# Nanobody replacements against a DUF4242 domain-containing protein

Target, a DUF4242 domain-containing protein from Alphaproteobacteria: MATHQYLTKDARDASFDPENQSTDREFFEQFTTERAKVLQHWRGSDDFFFCHWFAESEDDIHKALEQGGAAGNVMTMASEMHRYVSVDNITDEQMVIPPMPEDD

Starting nanobody: QVQLQESGGGLVQAGGSLRLSCAASGYISSIYINGWYRQAPGKEREFVAAIYSLGTTYYADSVKGRFTISRDNAKNTVYLQMNSLKPEDTAVYYCAALEFDGFSGKRYWGQGTQVTVSS

Modelled complex:
Amino acid sequence: MATHQYLTKDARDASFDPENQSTDREFFEQFTTERAKVLQHWRGSDDFFFCHWFAESEDDIHKALEQGGAAGNVMTMASEMHRYVSVDNITDEQMVIPPMPEDD
Amino acid sequence: QVQLQESGGGLVQAGGSLRLSCAASGYISSIYINGWYRQAPGKEREFVAAIYSLGTTYYADSVKGRFTISRDNAKNTVYLQMNSLKPEDTAVYYCAALEFDGFSGKRYWGQGTQVTVSS
């Protein structure tokens, strides 16, 4: 899971370009590499947005953003997620608790 | 900024083959996606094929298995090999390039080349 924050107001405004001509497929494919791909994208009107990535490492996410031409537009914080639950696939099974985080 | 020029169109009998070329020129500042679209008289322009920055290809269902898109990066040229042509493939074929600036894309179009498939 990655949080993307626009580096500047100009970078944010460029991402809300009403003249955008790309499709969702083109957007997803632009950031696909051998080691990272976007699975889900959520964007609101705030100074940040979220993507769910499947990647071999956090560095591979940063490399995909650079190769796709977005590294100058956003600062990215990526976190590995161990559990995903959706109302569309929810069950009555006991909630799985991830391992306790280590300090530092 | 990007200029695209198609070539290789013409008249061909059904079952025949054609190879379209699209040469790109001008300023290219970032990685972009190439595609082929077509427009028959009285219809909207429709997607035919795309080749993405890592070489992944996608095809419309109506051409899958018959058409092949490829790219020669050294020549800045994209190709569409069209085999087993049908009268339904008759259209003006347009080359397109998509250039990203961050998360916004701009699409450049060629002038088009006519493909006519006779029965």
């Amino acid at each position: 899971m990655a949080t993307h924050q626009y580096l500047t107001k100009d970078a944010r405004d460029a991402s809300f370009d009403p003249e955008n001509q790309s499709t969702d497929r083109e957007f997803f494919e632009q950031f696909t590499t051998e080691r990272a791909k976007v699975l889900q994208h959520w964007r609101g009107s705030d100074d940040f947005f979220f993507c769910h990535w499947f990647a071999e490492s956090e560095d591979d996410i940063h490399k995909a953003l650079e190769q796709g031409g977005a590294a100058g537009n956003v600062m990215t914080m990526a976190s590995e997620m161990h559990r995903y639950v959706s109302v569309d696939n929810i069950t009555d099974e006991q909630m799985v608790i991830p391992p306790m985080p280590e300090d530092d | 900024q990007v200029q695209l020029q198609e070539s290789g169109g013409g008249l061909v009998q059904a079952g025949g083959s054609l190879r379209l070329s699209c040469a790109a020129s001008g300023y290219i500042s970032s990685i972009y996606i190439n595609g082929w679209y077509r427009q028959a008289p009285g219809k909207e322009r429709e997607f035919v094929a795309a080749i993405y920055s890592l070489g992944t290809t996608y095809y419309a269902d109506s051409v899958k298995g018959r058409f092949t898109i490829s790219r020669d990066n050294a020549k800045n040229t994209v190709y569409l090999q069209m085999n087993s042509l049908k009268p339904e493939d008759t259209a003006v074929y347009y080359c397109a390039a998509l250039e990203f600036d961050g998360f916004s894309g701009k699409r450049y179009w060629g002038q088009g080349t006519q493909v006519t498939v006779s029965s």

The site centers on a target helix carrying charged R25, E26 and E29, polar Q30, and aromatic F27 and F31. The binder's CDR3 also reaches the target's N20–S22 loop and strand residue F49. Numbering is sequential along each chain and follows no antibody scheme.

All structures and binding outcomes here are computed, with no experiment behind them. Each variant is compared with the working design, the best so far, which begins as the starting nanobody.

## Y58P and F103E

Binder Y58 rests against target R25 and hydrogen-bonds to E29, while binder F103 sits among target S15, F27, F31, F49, A70 and V74. Placed in the working design, the pair shifts predicted binding unfavorably and is dropped. No reliable pose emerges. Losing either aromatic ring could be responsible.

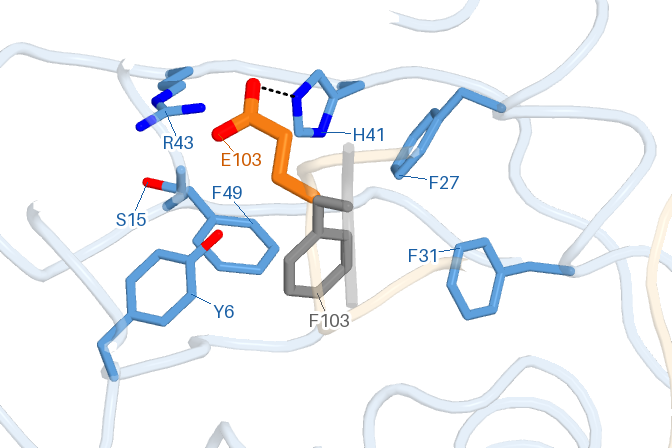
F103E near target F27, F31, R43 and F49, with the old side chain gray, the new one orange and target residues blue. The close-ups each come from a single predicted structure, whose polar contacts are dashed; the text follows the consensus of the predictions, so the two can differ.

## F103Y and G105P

Binder F103 occupies that largely hydrophobic pocket, and the binder G105 backbone hydrogen-bonds to target N20 and Q21. The change badly hurts predicted binding and is discarded. The pose is uncertain. Proline removes a backbone hydrogen-bond donor and tyrosine adds a hydroxyl to accommodate, so either may contribute.

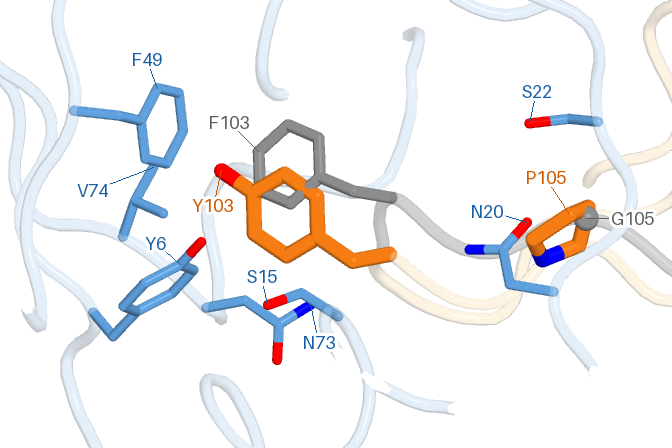
F103Y and G105P near target S15, N20, S22 and F49.

## T56H

Consider binder T56, in CDR2, which only grazes target E29. Histidine leaves predicted binding about the same, so threonine stays. The new ring lies against target E29 and hydrogen-bonds to it, contacts that bring no evident benefit.

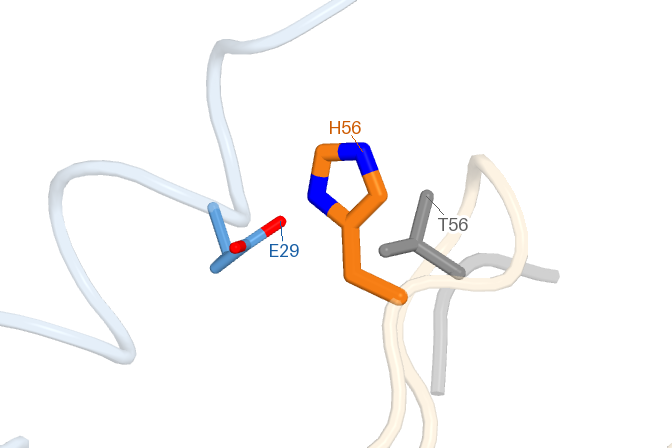
T56H beside target E29.

## T56Y and L98R

Binder T56 is peripheral, whereas binder L98, in CDR3, lies against target S22 and E26. These replacements are expected to make a much looser binder and are dropped. No dependable pose shows whether arginine pairs with target E26. It may be too long for the space, though the tyrosine could also be at fault.

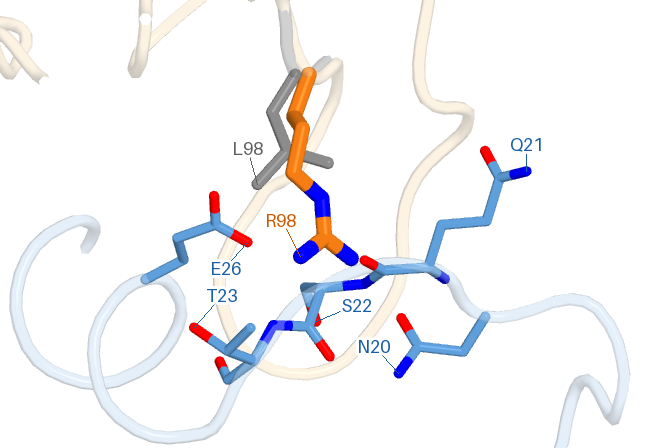
L98R laid onto the earlier pose, near target Q21, S22 and E26.

## F103I

Binder F103 meets the target aromatics F27, F31 and F49. After F103I, the modelled interface is plausibly as stable as before, and phenylalanine stays. Isoleucine touches target S15, F27, R43 and F49, with a backbone hydrogen bond to S15. Binder D101 and G102 gain hydrogen bonds to target N73, and G102 another to target G69, perhaps offsetting the lost ring.

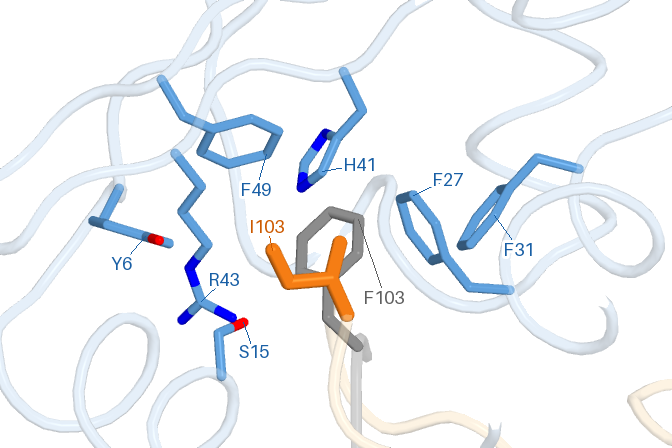
F103I among target S15, F27, R43 and F49.

## I31Q and I33T

In CDR1, binder I31 touches target Q67 and bonds through its backbone to target Q30, while binder I33 leans on target E26. Together the replacements shift predicted binding favorably, and both join the working design.

Binder Q31 keeps the backbone bond, binder T33 just brushes target Q30, and binder G102 gains a backbone bond with target G69. Polar side chains may suit this polar surface better than isoleucines, but neither replacement can be credited alone.

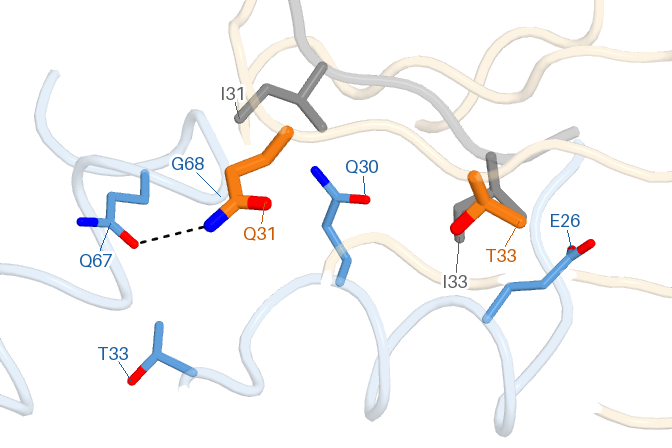
I31Q and I33T near target E26, Q30 and Q67.

## Y52K

Binder Y52, in CDR2, lies across target R25, E26 and E29. The change severely hurts predicted binding, so tyrosine stays. The variant has no trustworthy pose. Despite the nearby glutamates, a positive charge seems a poor substitute for a broad ring covering the helix.

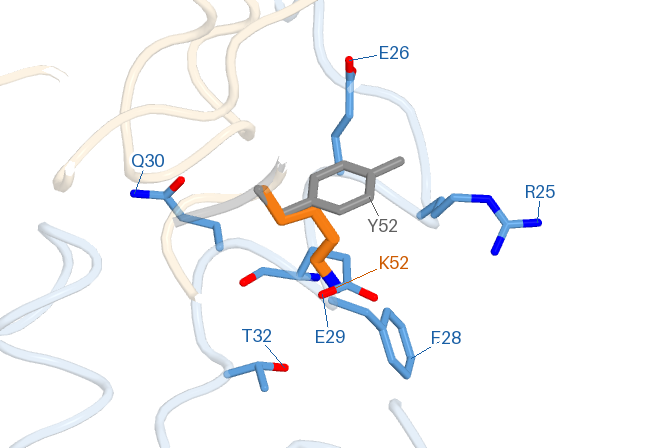
Y52K laid onto the earlier pose, near target R25, E26 and E29.

## F103D

Take binder F103, now touching target F27, F31, F49, A70 and V74. Aspartate greatly weakens predicted binding in this working design and is not kept. Without a reliable pose the cause is unclear, but the loop may lose hydrophobic contact without placing the charge near a partner.

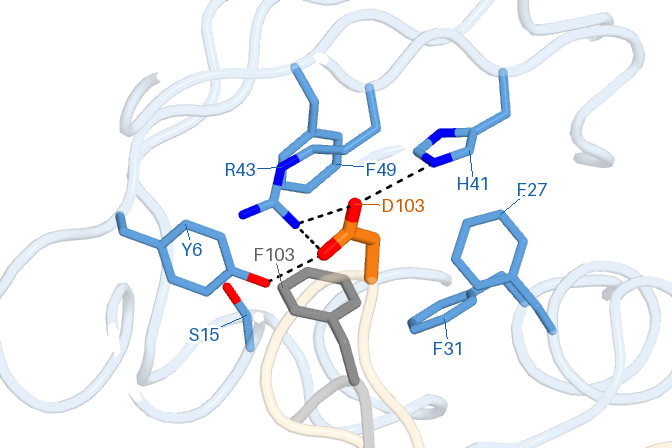
F103D among target F27, F31, H41, R43 and F49.

## F103A

This replacement trims the same pocket-filling ring to a methyl group. The result is predicted to be a looser binder and is set aside.

The pose shifts, with binder A103 touching target Y6, R43 and F49 and bonding through its backbone to the first two. Some contacts form elsewhere, but binder Y52 and Y58 lose target R25, and binder G102 loses target G69. Alanine may be too small to hold the original arrangement.

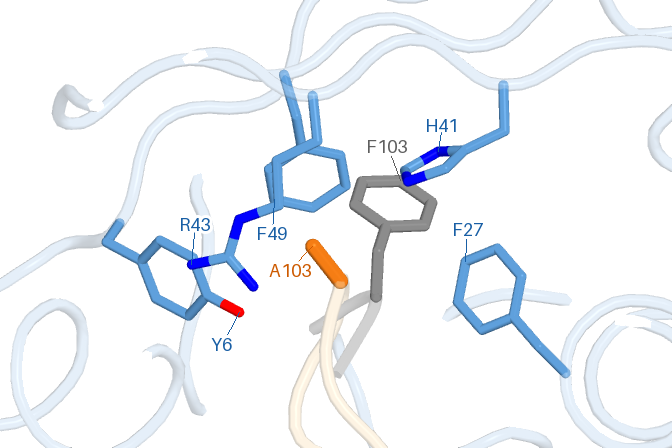
F103A near target Y6, R43 and F49, with the old binder laid onto the new pose.

## G102L and R107L

Binder G102 shares a backbone hydrogen bond with target G69. Binder R107 hydrogen-bonds to target Q21 and forms a salt bridge with target E26. After both replacements the modelled interface is plausibly far less stable, and neither is kept. No clear pose results. Leucine could restrict the loop at 102 and cannot pair with a charge at 107.

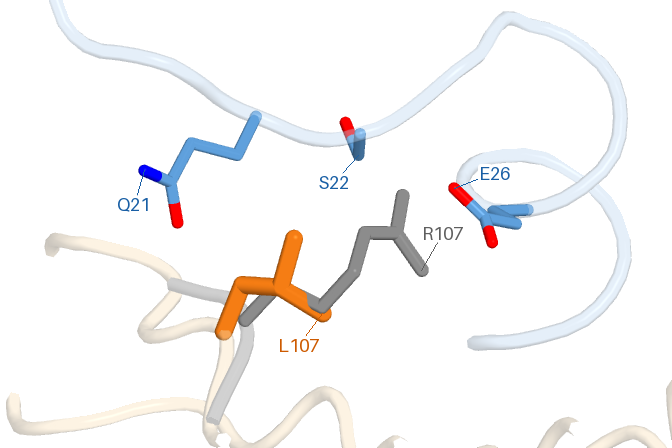
R107L from the double variant, laid onto the earlier pose near target Q21, S22 and E26.

## R107L

Here only binder R107, the partner of target Q21 and E26, changes. Placed in the working design, leucine shifts predicted binding very unfavorably, so arginine stays. The pose is again unresolved, but this replacement suffices for a large loss, probably by removing the salt bridge and side-chain hydrogen bonding.

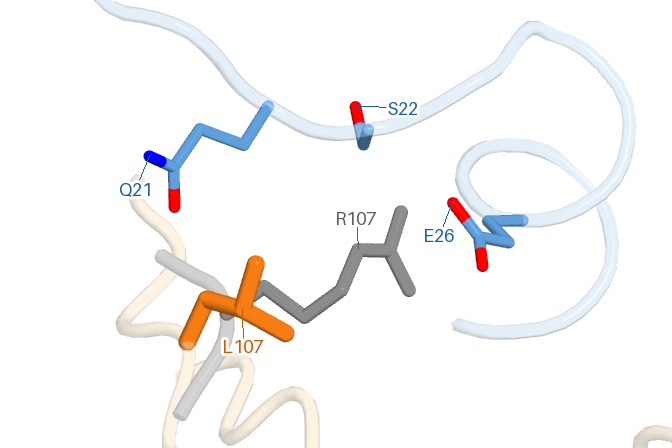
R107L laid onto the earlier pose, near target Q21, S22 and E26.

## S104N

Binder S104, in CDR3, hydrogen-bonds to target D17. The change is roughly neutral for predicted binding, and serine stays. Asparagine bonds to the backbone of target A14 instead, apparently an even trade.

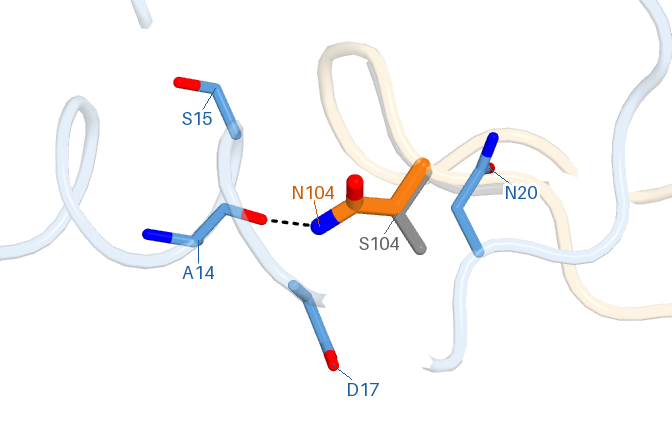
S104N near target A14, S15, D17 and N20.

## S53P and G105A

Turn to binder S53, which skims target E29 and Q30 from CDR2, and binder G105, whose backbone bonds to target N20 and Q21. Replacing them helps predicted binding, and both replacements carry forward.

Binder P53 rests on target Q30, while binder A105 touches target S22 and shares a backbone bond with N20. Binder T33, F100 and D101 gain contacts with target Q30, F31 and N73 respectively, though a few other CDR3 contacts lapse. Both replacements restrict backbone motion, so either may help hold its loop in a binding shape.

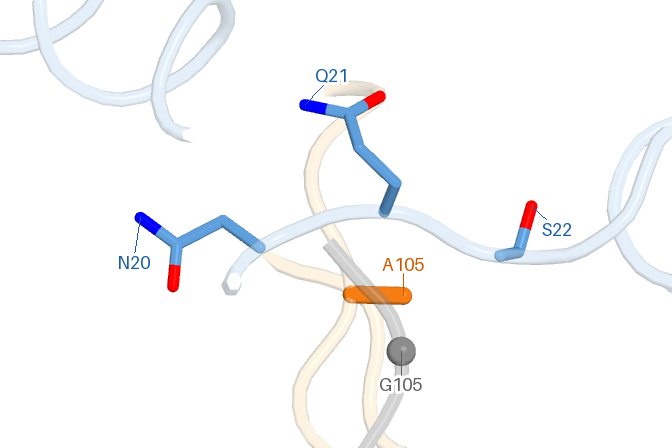
G105A beside target N20, Q21 and S22.

## L98Y and A105Y

Binder L98 touches target E26, and binder A105 sits close against target N20 and S22. The two tyrosines are expected to make a far looser binder and are discarded. No convincing pose emerges. Crowding beside the target loop is a plausible cause, from either ring or both.

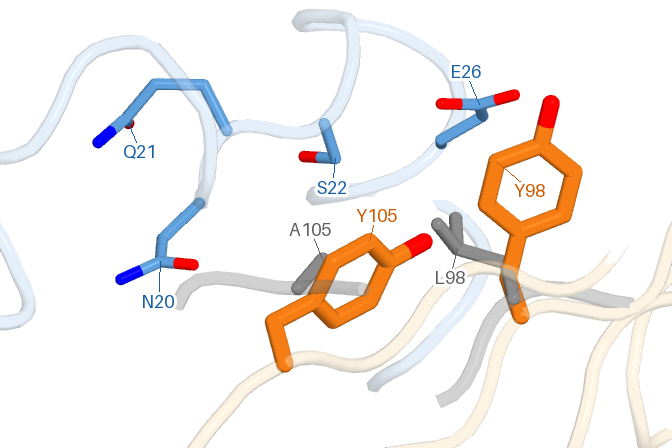
L98Y and A105Y laid onto the earlier pose, near target N20, S22 and E26.

## F103D with P53 and A105 in place

Binder F103 now contacts target H4, F27, F31, F49, L65 and A70, and its backbone bonds to target Y6. After F103D, the modelled interface is plausibly more stable, and aspartate enters the working design.

Binder D103 forms a salt bridge with target R43 and hydrogen bonds with target Y6 and H41, while still touching F27 and F49. The earlier, much poorer F103D variant differs only in lacking S53P and G105A. That pair may position the loop so that the carboxylate reaches the pocket's polar side.

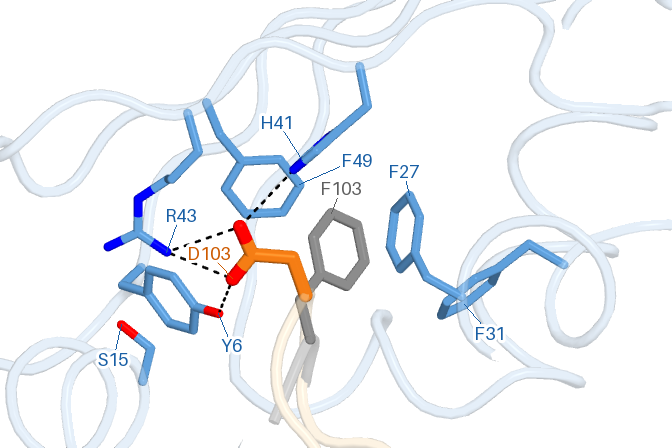
F103D among target Y6, F27, H41, R43 and F49.

## Y52Q

Binder Y52 still spans target R25, E26 and E29. Glutamine shifts predicted binding sharply for the worse and is dropped. No pose can be trusted, but a neutral replacement faring poorly, as lysine does, suggests that the loss of tyrosine itself matters.

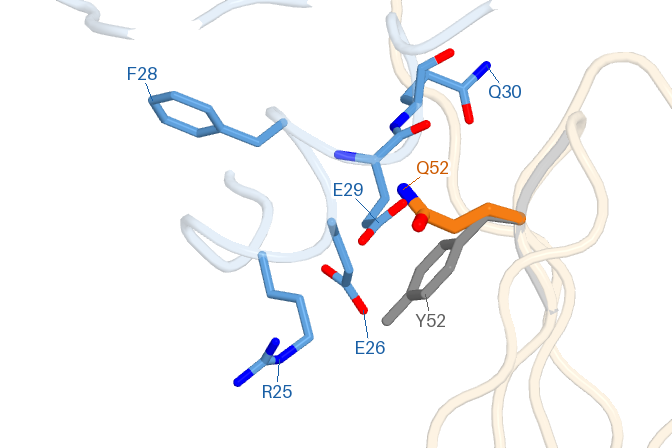
Y52Q laid onto the earlier pose, near target R25, E26 and E29.

## Q31H and Y52S

Binder Q31 bonds through its backbone to target Q30, and binder Y52 covers the neighboring helix surface. The change greatly hurts predicted binding and is not kept. The pose is undetermined. The other Y52 variants point toward the missing ring, although histidine's effect is not isolated.

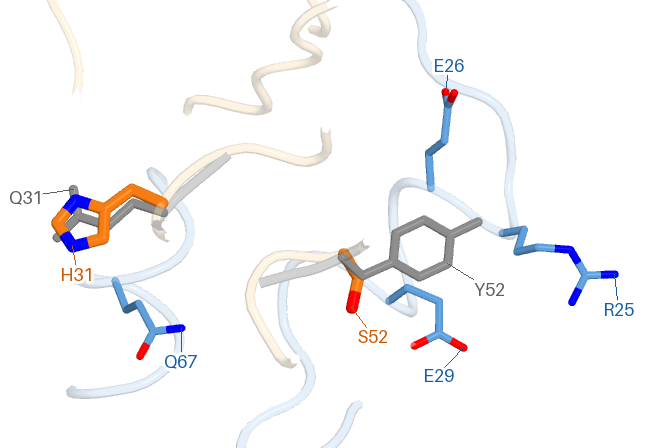
Q31H and Y52S laid onto the earlier pose, near target R25, E26, E29 and Q67.

## D101F

Consider binder D101, in CDR3, which hydrogen-bonds to target N73 and, through its backbone, to target Y6. Phenylalanine helps predicted binding and is kept.

The ring settles against target Y6, A11's helix neighbors A14 and S15, and N20. Binder S104 gains a hydrogen bond to the target S15 backbone, while binder G102 loses its bond with target G69. The broader packing probably outweighs the lost polar contacts.

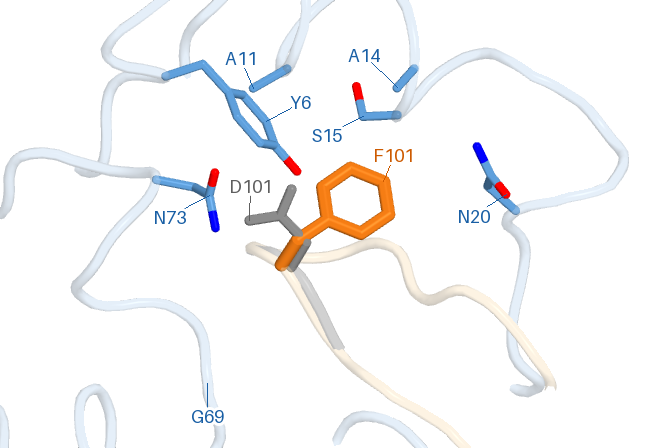
D101F near target Y6, A14, S15, N20 and N73.

## The final design

The best design overall carries I31Q, I33T, S53P, D101F, F103D and G105A. It is predicted to bind far better than the starting nanobody, with a confidently modelled interface.

Final sequence: QVQLQESGGGLVQAGGSLRLSCAASGYISSQYTNGWYRQAPGKEREFVAAIYPLGTTYYADSVKGRFTISRDNAKNTVYLQMNSLKPEDTAVYYCAALEFFGDSAKRYWGQGTQVTVSS

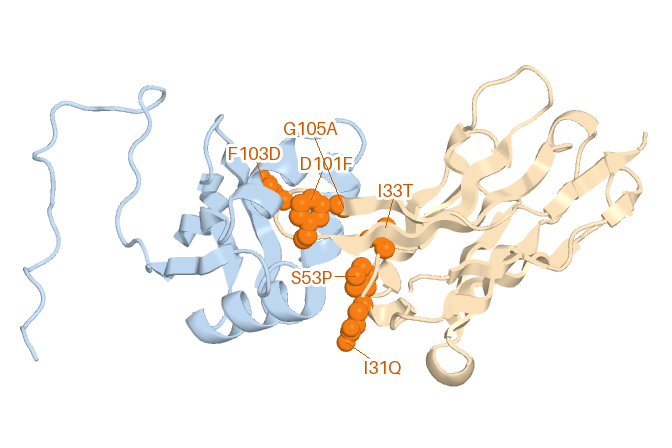
The whole final complex, with the target pale blue, the binder pale orange and side chains that differ from the start as orange spheres.

## What this target wants

Along the target helix, the predictions favor tyrosine at binder 52 to cover target R25, E26 and E29, and arginine at binder 107 to pair with target E26. Binder F100 also packs broadly here, though it is never varied. Polar binder Q31 and T33 are favored as a pair, as are the backbone-restricting P53 and A105.

In CDR3, the predictions favor an aromatic ring at binder 101. Position 103 accepts phenylalanine or isoleucine in the starting design, while aspartate, reaching target Y6, H41 and R43, is favored only with binder P53 and A105 present. A rejected replacement can therefore deserve another try once its surroundings change.

The predictions argue against removing binder Y52 or R107 and against shrinking 103 to alanine. Bulkier residues at 98, and proline or tyrosine at 105, also look unfavorable, though that evidence comes only from paired replacements.